The target is a bacterial DGQHR domain-containing protein.

Target sequence: MTYLAVCAQQSSEHQVLSFAATAADVLRFASIERIGRDAQGELRGFQRPQVAAHIREIRDYLEHPNSVLPNPIVVAFTDHVTVEDAGGGVIRLSIDISSGIPGLVVDGQQRLSALAEVDRDFQIFVSALICRDEAELRRQFVLINNTKPLPKSMIYELLPTVDNLPPRLSRRSVASDLTARLNFENTALKGYIKQHTCPEGIIADTVMQRIIMESLTNGVMREMIRSPKGVERCVRLVSNFFEAVKKVWPEAWHGQKPATSRLLHGAGIQAMGDVMEVLAQRSEARSVEDFREGLECLKHKTAWTSGEWELSGEIRRWNSLQNVNRDIALLKHYLIAIVKADQRKRRKAAPKHPLEPQAGTA

Starting minibinder sequence: MVSVKAYDEIIKFLKEVKLFVGHDDMDQVIELFEDLRDQAAEGGPFSLEEVLEMLGEVNTDDEEFKEIIKELQKEVDRIARRLS

Predicted starting complex, target first:
């Protein structure tokens, strides 16, 4: 196979050539899985799950008629290629496929796989590395693939610095800002939230953001965030709630970690987020004392560090609760049922205005 | 019941996956299995089927990660049966 390419001079030992080819042609001269991260083969099969999902997303994107993929596929060769000067700064690259597939895809494997699945003759740029031997090829493979995508938690941390976001990302941006304020300002949660800027935290950033996103979408913060000083009021609400939590269960909170207390565990934190909503909406709790009074009914009916939970007729050891949807739902239901029953009892017990005596009754 | 040795191998596998995949929700999966391993050392209550079900219920909003969970379930099942 022969291509006209341009050469970028990067070192005396490496030629980098660029040309265009279809995904089908690339797969004829380069293999995707030849040099896996694992020479033993033990991890090769596992890479496929994330690759499969990402390939489907790219494929769906590519089925739109105006889609573009400007990033090149990187391919490396050690043999079976010849390079000839074609004049005018152009190189003629000849690739011999008669003895099999001579090249290795070093980068862009997911894009290449997605392109191969679409029924289009879609061209992509190819950056070809001509390496002197297999050791250099492996070195380049490692160096290029050592770049990882940014984690979602890091992207979320950056969102408050970006203007003109779509509506969904705008709510995420607010949730991320509130979470950061809770972690770094003088609040009940200062230093407790695990973020890239605070790796010592013990409560997952995503758990806190989930609580806040739910309140911004369907809860008390939906209206509160739009009021004067809404951000400050939302931070204070969450801080006041968790300050009250600390007052009701000081031994389950202080000096603890998720393995030793389910109150600090993702299951406990998420369930208590719903308790905060019930108290804030139904009894209009706002202050630390408001929340402390509302939480009192739970004080002796919870098994944060020892004992057992009775959840929907099932007996569970205190630490068998996991940060999984079923356990979170069971715990939420249990806590909210107790809180709502207590709220009903408190409303029925509220004093009524006594009738004033009539003036002629003396 | 899933042995402590099986959990150790599963956790080692999950940590390797995290290094390769780089997804933050892998921490949640690793923490789940570290907790289950500690409970197994104390006579933990969970069968392999229960462990696989819990893994399928990991709380995530990411549809791509839900596909990763399905493949994790297959590999966890294989490791646990090999070491049972």
């Amino acid at each position: 196979m022969t291509y006209l390419a341009v050469c970028a001079q990067q070192s005396s030992e490496h030629q980098v050539l660029s040309f265009a080819a279809t995904a089908a042609d690339v797969l004829r001269f380069a293999s995707i899985e030849r040099i896996g991260r694992d020479a033993q083969g033990e991890l090769r099969g596992f890479q496929r799950p994330q690759v499969a999902a990402h390939i489907r997303e790219i494929r769906d994107y590519l089925e739109h008629p105006n889609s573009v993929l400007p990033n090149p596929i990187v391919v490396a060769f050690t043999d079976h290629v010849t390079v000839e000067d074609a004049g005018g700064g152009v190189i003629r690259l000849s690739i011999d496929i008669s003895s099999g597939i001579p090249g290795l895809v070093v980068d862009g494997q997911q894009r290449l796989s997605a392109l191969a699945e679409v029924d289009r003759d879609f061209q992509i740029f190819v950056s070809a590395l001509i390496c002197r031997d297999e050791a250099e090829l492996r070195r380049q493979f490692v160096l290029i693939n050592n770049t990882k995508p940014l984690p979602k938690s890091m992207i979320y941390e950056l969102l408050p610095t970006v203007d003109n976001l779509p509506p969904r990302l705008s709510r995420r941006s607010v949730a991320s800002d509130l979470t950061a304020r809770l972690n770094f300002e003088n609040t009940a949660l200062k230093g407790y939230i695990k973020q890239h800027t605070c790796p010592e935290g013990i409560i997952a950033d995503t758990v806190m953001q989930r609580i806040i996103m739910e309140s911004l979408t369907n809860g008390v913060m939906r209206e509160m965030i739009r009021s004067p000083k809404g951000v400050e009021r939302c931070v204070r609400l969450v801080s006041n709630f968790f300050e009250a939590v600390k007052k009701v269960w000081p031994e389950a909170w202080h000096g603890q970690k998720p393995a030793t207390s389910r109150l600090l565990h993702g299951a406990g934190i998420q369930a208590m987020g719903d308790v905060m909503e019930v108290l804030a909406q139904r009894s209009e709790a706002r202050s630390v004392e408001d929340f402390r009074e509302g939480l009192e009914c739970l004080k002796h009916k919870t098994a944060w560090t020892s004992g057992e939970w009775e959840l929907s007729g099932e007996i569970r050891r205190w630490n068998s609760l996991q940060n999984v949807n079923r356990d979170i739902a069971l715990l939420k239901h249990y806590l909210i049922a107790i809180v709502k029953a207590d709220q009903r009892k408190r409303r029925k017990a509220a004093p009524k205005h006594p009738l004033e005596p009539q003036a002629g009754t003396a | 019941m899933v042995s402590v040795k099986a959990y150790d191998e599963i956790i080692k596998f999950l940590k390797e996956v995290k290094l390769f995949v780089g997804h933050d929700d892998m921490d949640q999966v690793i923490e789940l299995f570290e907790d289950l391993r500690d409970q197994a050392a104390e006579g933990g209550p969970f069968s392999l089927e229960e462990v696989l079900e819990m893994l399928g219920e990991v709380n995530t909003d990411d549809e791509e990660f839900k596909e990763i969970i399905k493949e994790l379930q297959k590999e966890v099942d294989r490791i646990a049966r090999r070491l049972s």

All structures and binding effects described here are computed predictions, not measurements.

The first trial is T60E, in a binder loop where T60 grazes the target's R210. Is it true that this substitution would impair recognition of the target?

True, recognition is predicted to suffer, so the starting design remains the parent, the design on which the next trial builds. E60 only brushes target N325, and the binder shifts. Among other changes, binder D24 loses its packing against target P151 and its hydrogen bond to the backbone of K152. The cost may therefore arise away from the substitution itself.

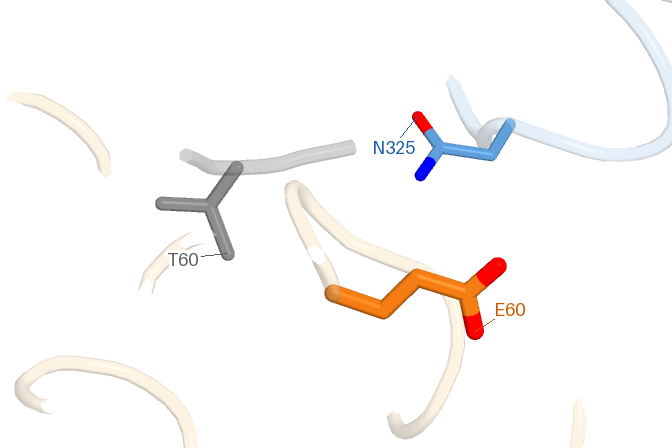
T60E near target N325, with the old side chain in gray, the new one in orange and target residues in blue. Only one of the repeated predictions is pictured each time, with dashes for its possible hydrogen bonds; only those that persist from model to model count as bonds in the text.

Binder D62, in the same loop, forms a salt bridge with target K152. What is your best estimate: does D62S strengthen, weaken or preserve binding?

It preserves binding, by this prediction, and the parent is kept. Serine makes no lasting contact with the target, so the bridge seems to contribute little, as is common for charge pairs exposed to water.

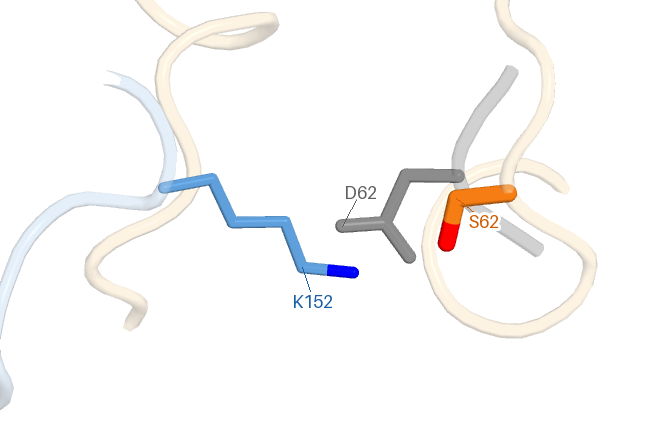
D62S, shown with target K152.

The next trial combines Q39S, F46N and E67F. In the parent, Q39 in helix 2 rests against target N319 and hydrogen-bonds to its backbone, loop residue F46 skims target S320, and E67 in helix 4 pairs with target R56. Is this variant predicted to be the better binder?

No, it is predicted to be far worse and is dropped. It cannot be placed reliably on the target, so there are no new contacts to interpret. Removing a hydrogen bond and a salt bridge together could be costly, but no single substitution can be blamed.

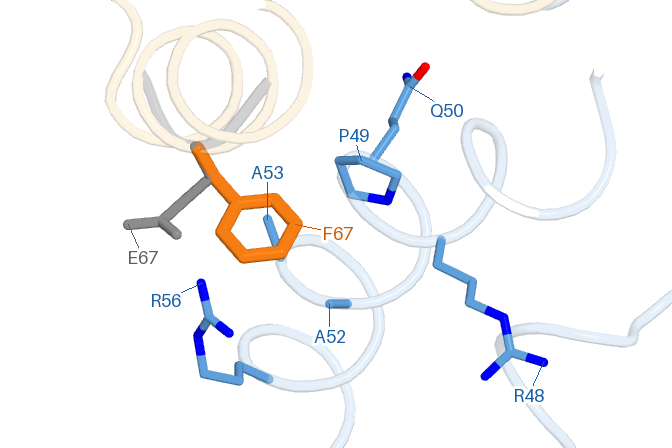
E67F laid onto the parent's pose, with target R48, P49, Q50, A52, A53 and R56.

Binder G44 lies in a loop and has no consistent contact with the target. Is binding impaired by G44H?

Not at all; predicted binding is enhanced, and this variant becomes the parent. H44 lies against target R317, and binder E57 gains a hydrogen bond to the backbone of target R326, although some packing is lost elsewhere. The ring probably helps by offering the arginine a surface that glycine lacks.

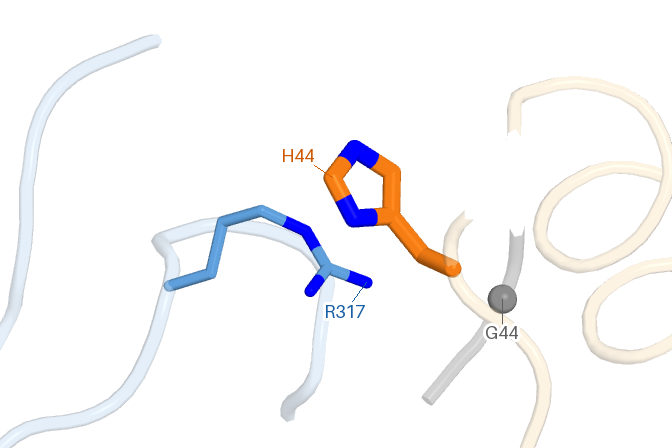
G44H beside target R317.

Binder F20, in helix 1, lightly touches the target's F46 and K148. Does F20S reduce the binder's affinity?

No, predicted affinity stays about level, and the parent is unchanged. S20 has no steady partner, and binder N59 loses its contacts with target R210. The aromatic ring apparently does little for this interface.

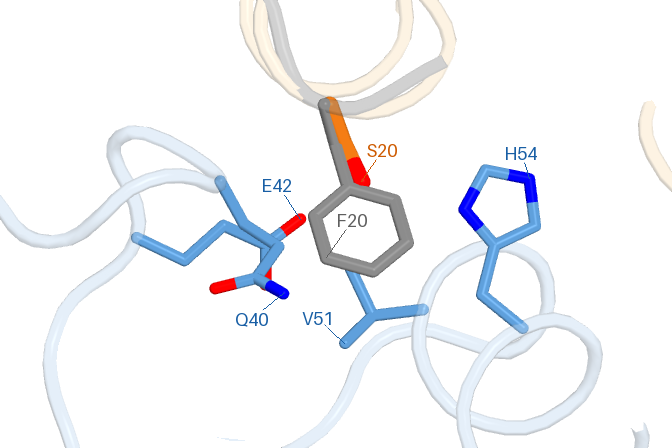
F20S, shown with target Q40, E42, V51 and H54.

Now take G22P, H44Y and E64D together. The binder's loop residue G22 grazes target L150 and P151, its H44 leans on target R317, and its E64 in helix 4 brushes target Q50 and H54. These substitutions would impair recognition: true?

Not true; modelled recognition holds steady, and none is carried forward. In a shifted pose, P22 skims target R48, P149 and P151, while D64 has no regular contact. Y44 still lies against target R317, which suggests that either ring can serve, though gains and losses could be cancelling.

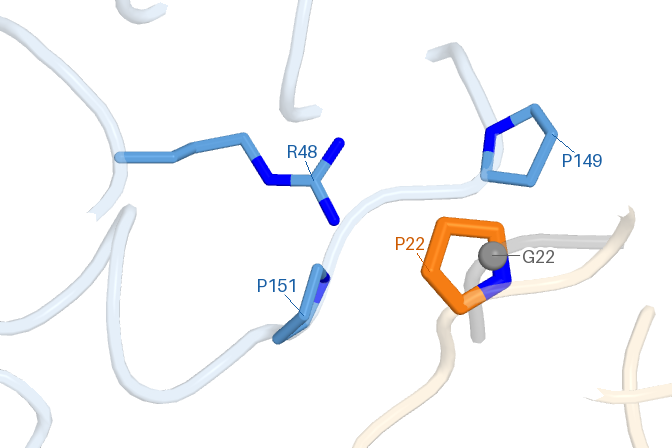
G22P with target R48, P149 and P151.

G22I alone puts a branched hydrophobic residue where the binder's glycine just reaches target L150 and P151. Would you expect it to strengthen, weaken or preserve binding?

Binding is preserved, by this estimate, so the parent keeps its glycine. I22 settles against target P151 and the binder moves: its N59 trades packing against target R210 for contacts with N323, and its D61 gains a salt bridge to target R172. The rearranged contacts seem to be worth about as much as the old ones.

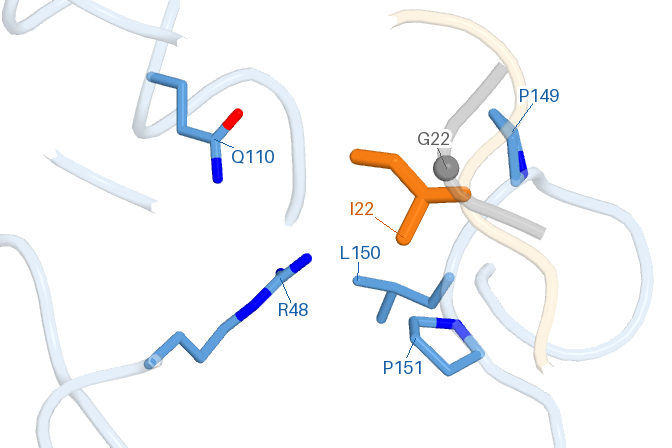
G22I with target R48, Q110, P149, L150 and P151.

Another trial joins G22W, E57L and T60Q. Binder G22 and T60 make only glancing contacts, the former with target L150 and P151 and the latter with target R210. Binder E57, in helix 3, hydrogen-bonds to the backbones of target N325 and R326. Is the variant predicted to bind better than the parent?

No, it is predicted to bind far worse and is set aside. W22 lies against target K148, P149 and P151, L57 meets target V324, and Q60 brushes target N325. But the pose shifts, the hydrogen bonds at position 57 vanish, and binder N59 stops packing against target R210 and I328. The added hydrophobic contact plausibly fails to repay these losses, although the trial cannot separate the substitutions.

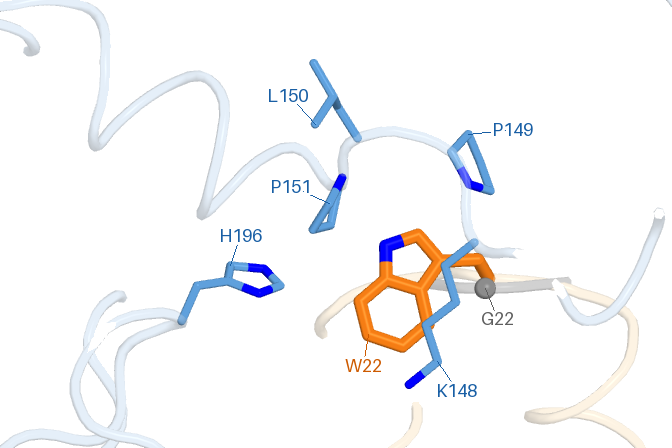
G22W with target K148, P149, L150, P151 and H196.

The parent's loop residue D61 forms a salt bridge with target R210. Is binding impaired by D61Y?

Yes, it is predicted to be impaired, and D61 stays. The tyrosine rests against target Y156 and T206, but the bridge is gone, the binder shifts, and the backbone of its N59 no longer bonds to target R210. A small acid appears to suit this arginine-bearing patch better than a bulky ring.

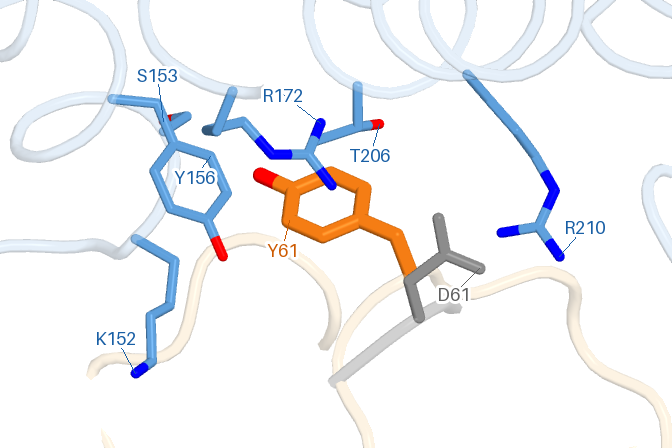
D61Y with target K152, S153, Y156, R172, T206 and R210.

E57D keeps the charge but shortens the binder residue that bonds to the backbones of target N325 and R326. Does it reduce affinity for the target?

No, it raises predicted affinity, and the variant becomes the parent. D57 keeps those bonds, adds others to target N325, and fits against V324 and N325. As the pose adjusts, binder N59 forms a backbone-to-backbone bond with target N323, and the backbone of binder V21 bonds to target R48. Removing one methylene probably lets the binder sit more snugly against this stretch of the target.

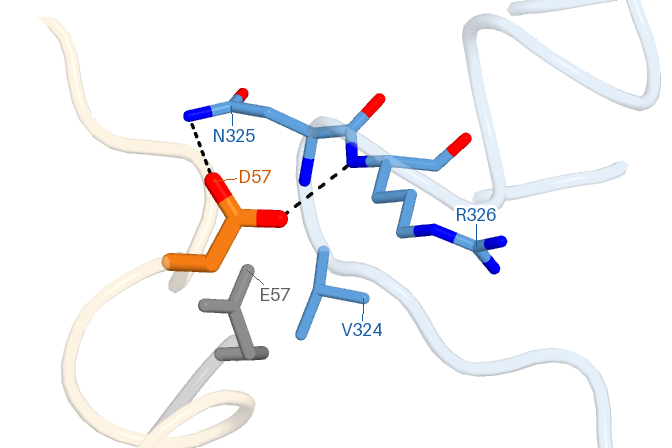
E57D with target V324, N325 and R326.

Consider V21A, D25K and I68E together. Binder V21 in helix 1 and I68 in helix 4 both press against the target's F46, while binder D25 in helix 2 pairs with target R210. Is it true that the combination would impair recognition?

True, and the predicted loss is large, so the parent stands. None of the new residues holds a contact with the target, and in the altered pose binder Q28 loses its hydrogen bond to target N323. Stripping hydrophobic partners from a phenylalanine and putting lysine near arginine could each hurt, but their shares are unknown.

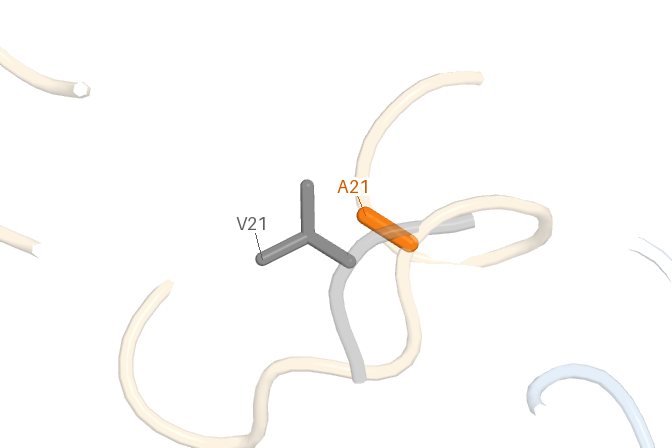
V21A, with no target residue near enough to be drawn.

The next trial makes D24V, F46R and N59P. Binder D24, in helix 2, touches target P151 and hydrogen-bonds to K152 and S153, and binder F46 grazes target S320. The binder's loop residue N59 hydrogen-bonds to target R210, Q270, N323 and N325 and lies against N323 and I328. By your estimate, is binding strengthened, weakened or preserved?

Strengthened, according to the prediction, and all three substitutions pass into the parent. With the binder repositioned, V24 sits against target S153 and T206, P59 against target N323 and V324, and binder M54 also reaches V324. R46 bonds to the backbone of target S320, despite the like charge of target R316 nearby. Hydrogen bonds must repay the cost of displacing water, so nonpolar packing and a stiffer loop may be a good exchange, but no one substitution can take the credit.

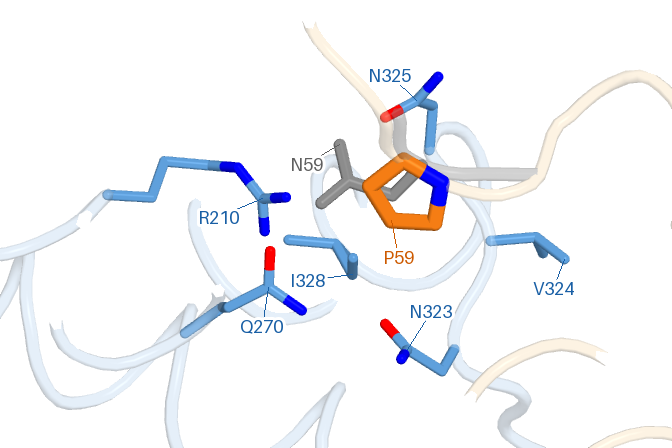
N59P with target R210, Q270, N323, V324, N325 and I328.

In this parent, F20 rests against target V51, and F20Y adds a hydroxyl to its ring. Is the F20Y variant predicted to be the better binder?

No, it is predicted to be comparable and is not adopted. The pose shifts and the backbone of Y20 bonds to target R48. Binder D62 regains its bridge to target K152, while binder V24 loses its packing against target T206. As with serine, the side chain at position 20 seems to matter little.

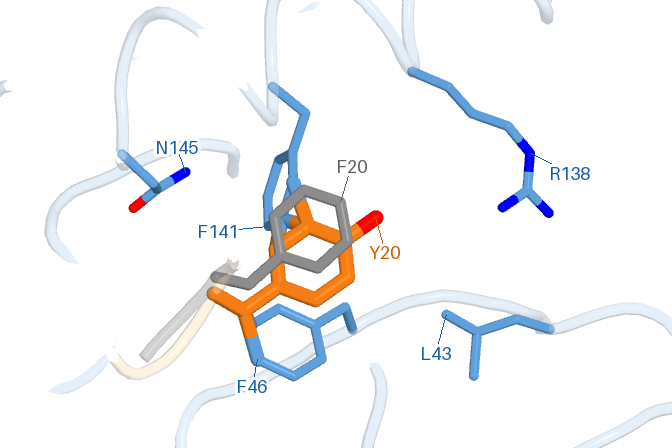
F20Y with target L43, F46, R138, F141 and N145.

The best design in the series carries D24V, G44H, F46R, E57D and N59P. It is predicted to bind far better than the starting design, and its interface is modelled with confidence.

Its sequence: MVSVKAYDEIIKFLKEVKLFVGHVDMDQVIELFEDLRDQAAEGHPRSLEEVLEMLGDVPTDDEEFKEIIKELQKEVDRIARRLS

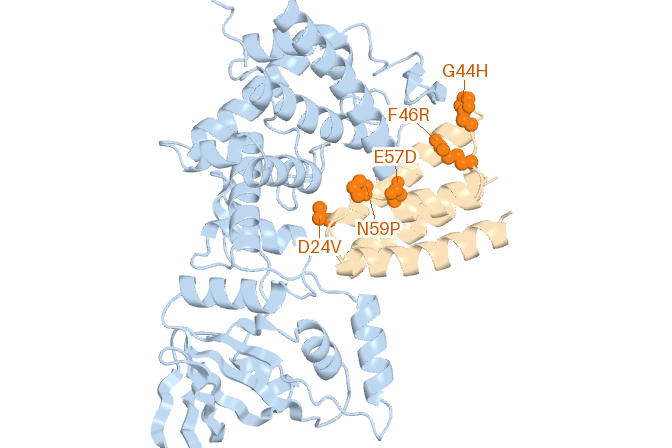
The whole final complex, with the target in pale blue, the binder in pale orange and the side chains that differ from the start as orange spheres.

The predictions favor a binder that fits closely along the target's stretch from R317 to R326. The clearest preferences are a short acid at binder position 57, bonding to target N325 and R326, and a ring such as histidine at 44, against target R317. An acid at binder position 61, near target R172 or R210, is also worth keeping. Valine at 24, arginine at 46 and proline at 59 are favored as a set. In helix 2, the binder's polar Q28, D35 and Q39 engage target N323, R262 and N319, respectively, and its hydrophobic L32 lies against target Q322, though none is tested alone.

Binder positions 20 and 62 tolerate the changes tried, and 22 accepts isoleucine without gain. The predictions argue against glutamate at 60 and tyrosine at 61. With less certainty, because the evidence comes from combined substitutions, they also discourage leucine at 57, a positive charge at 25, and giving up hydrophobic bulk at 21 and 68 or the polar side chains at 39 and 67.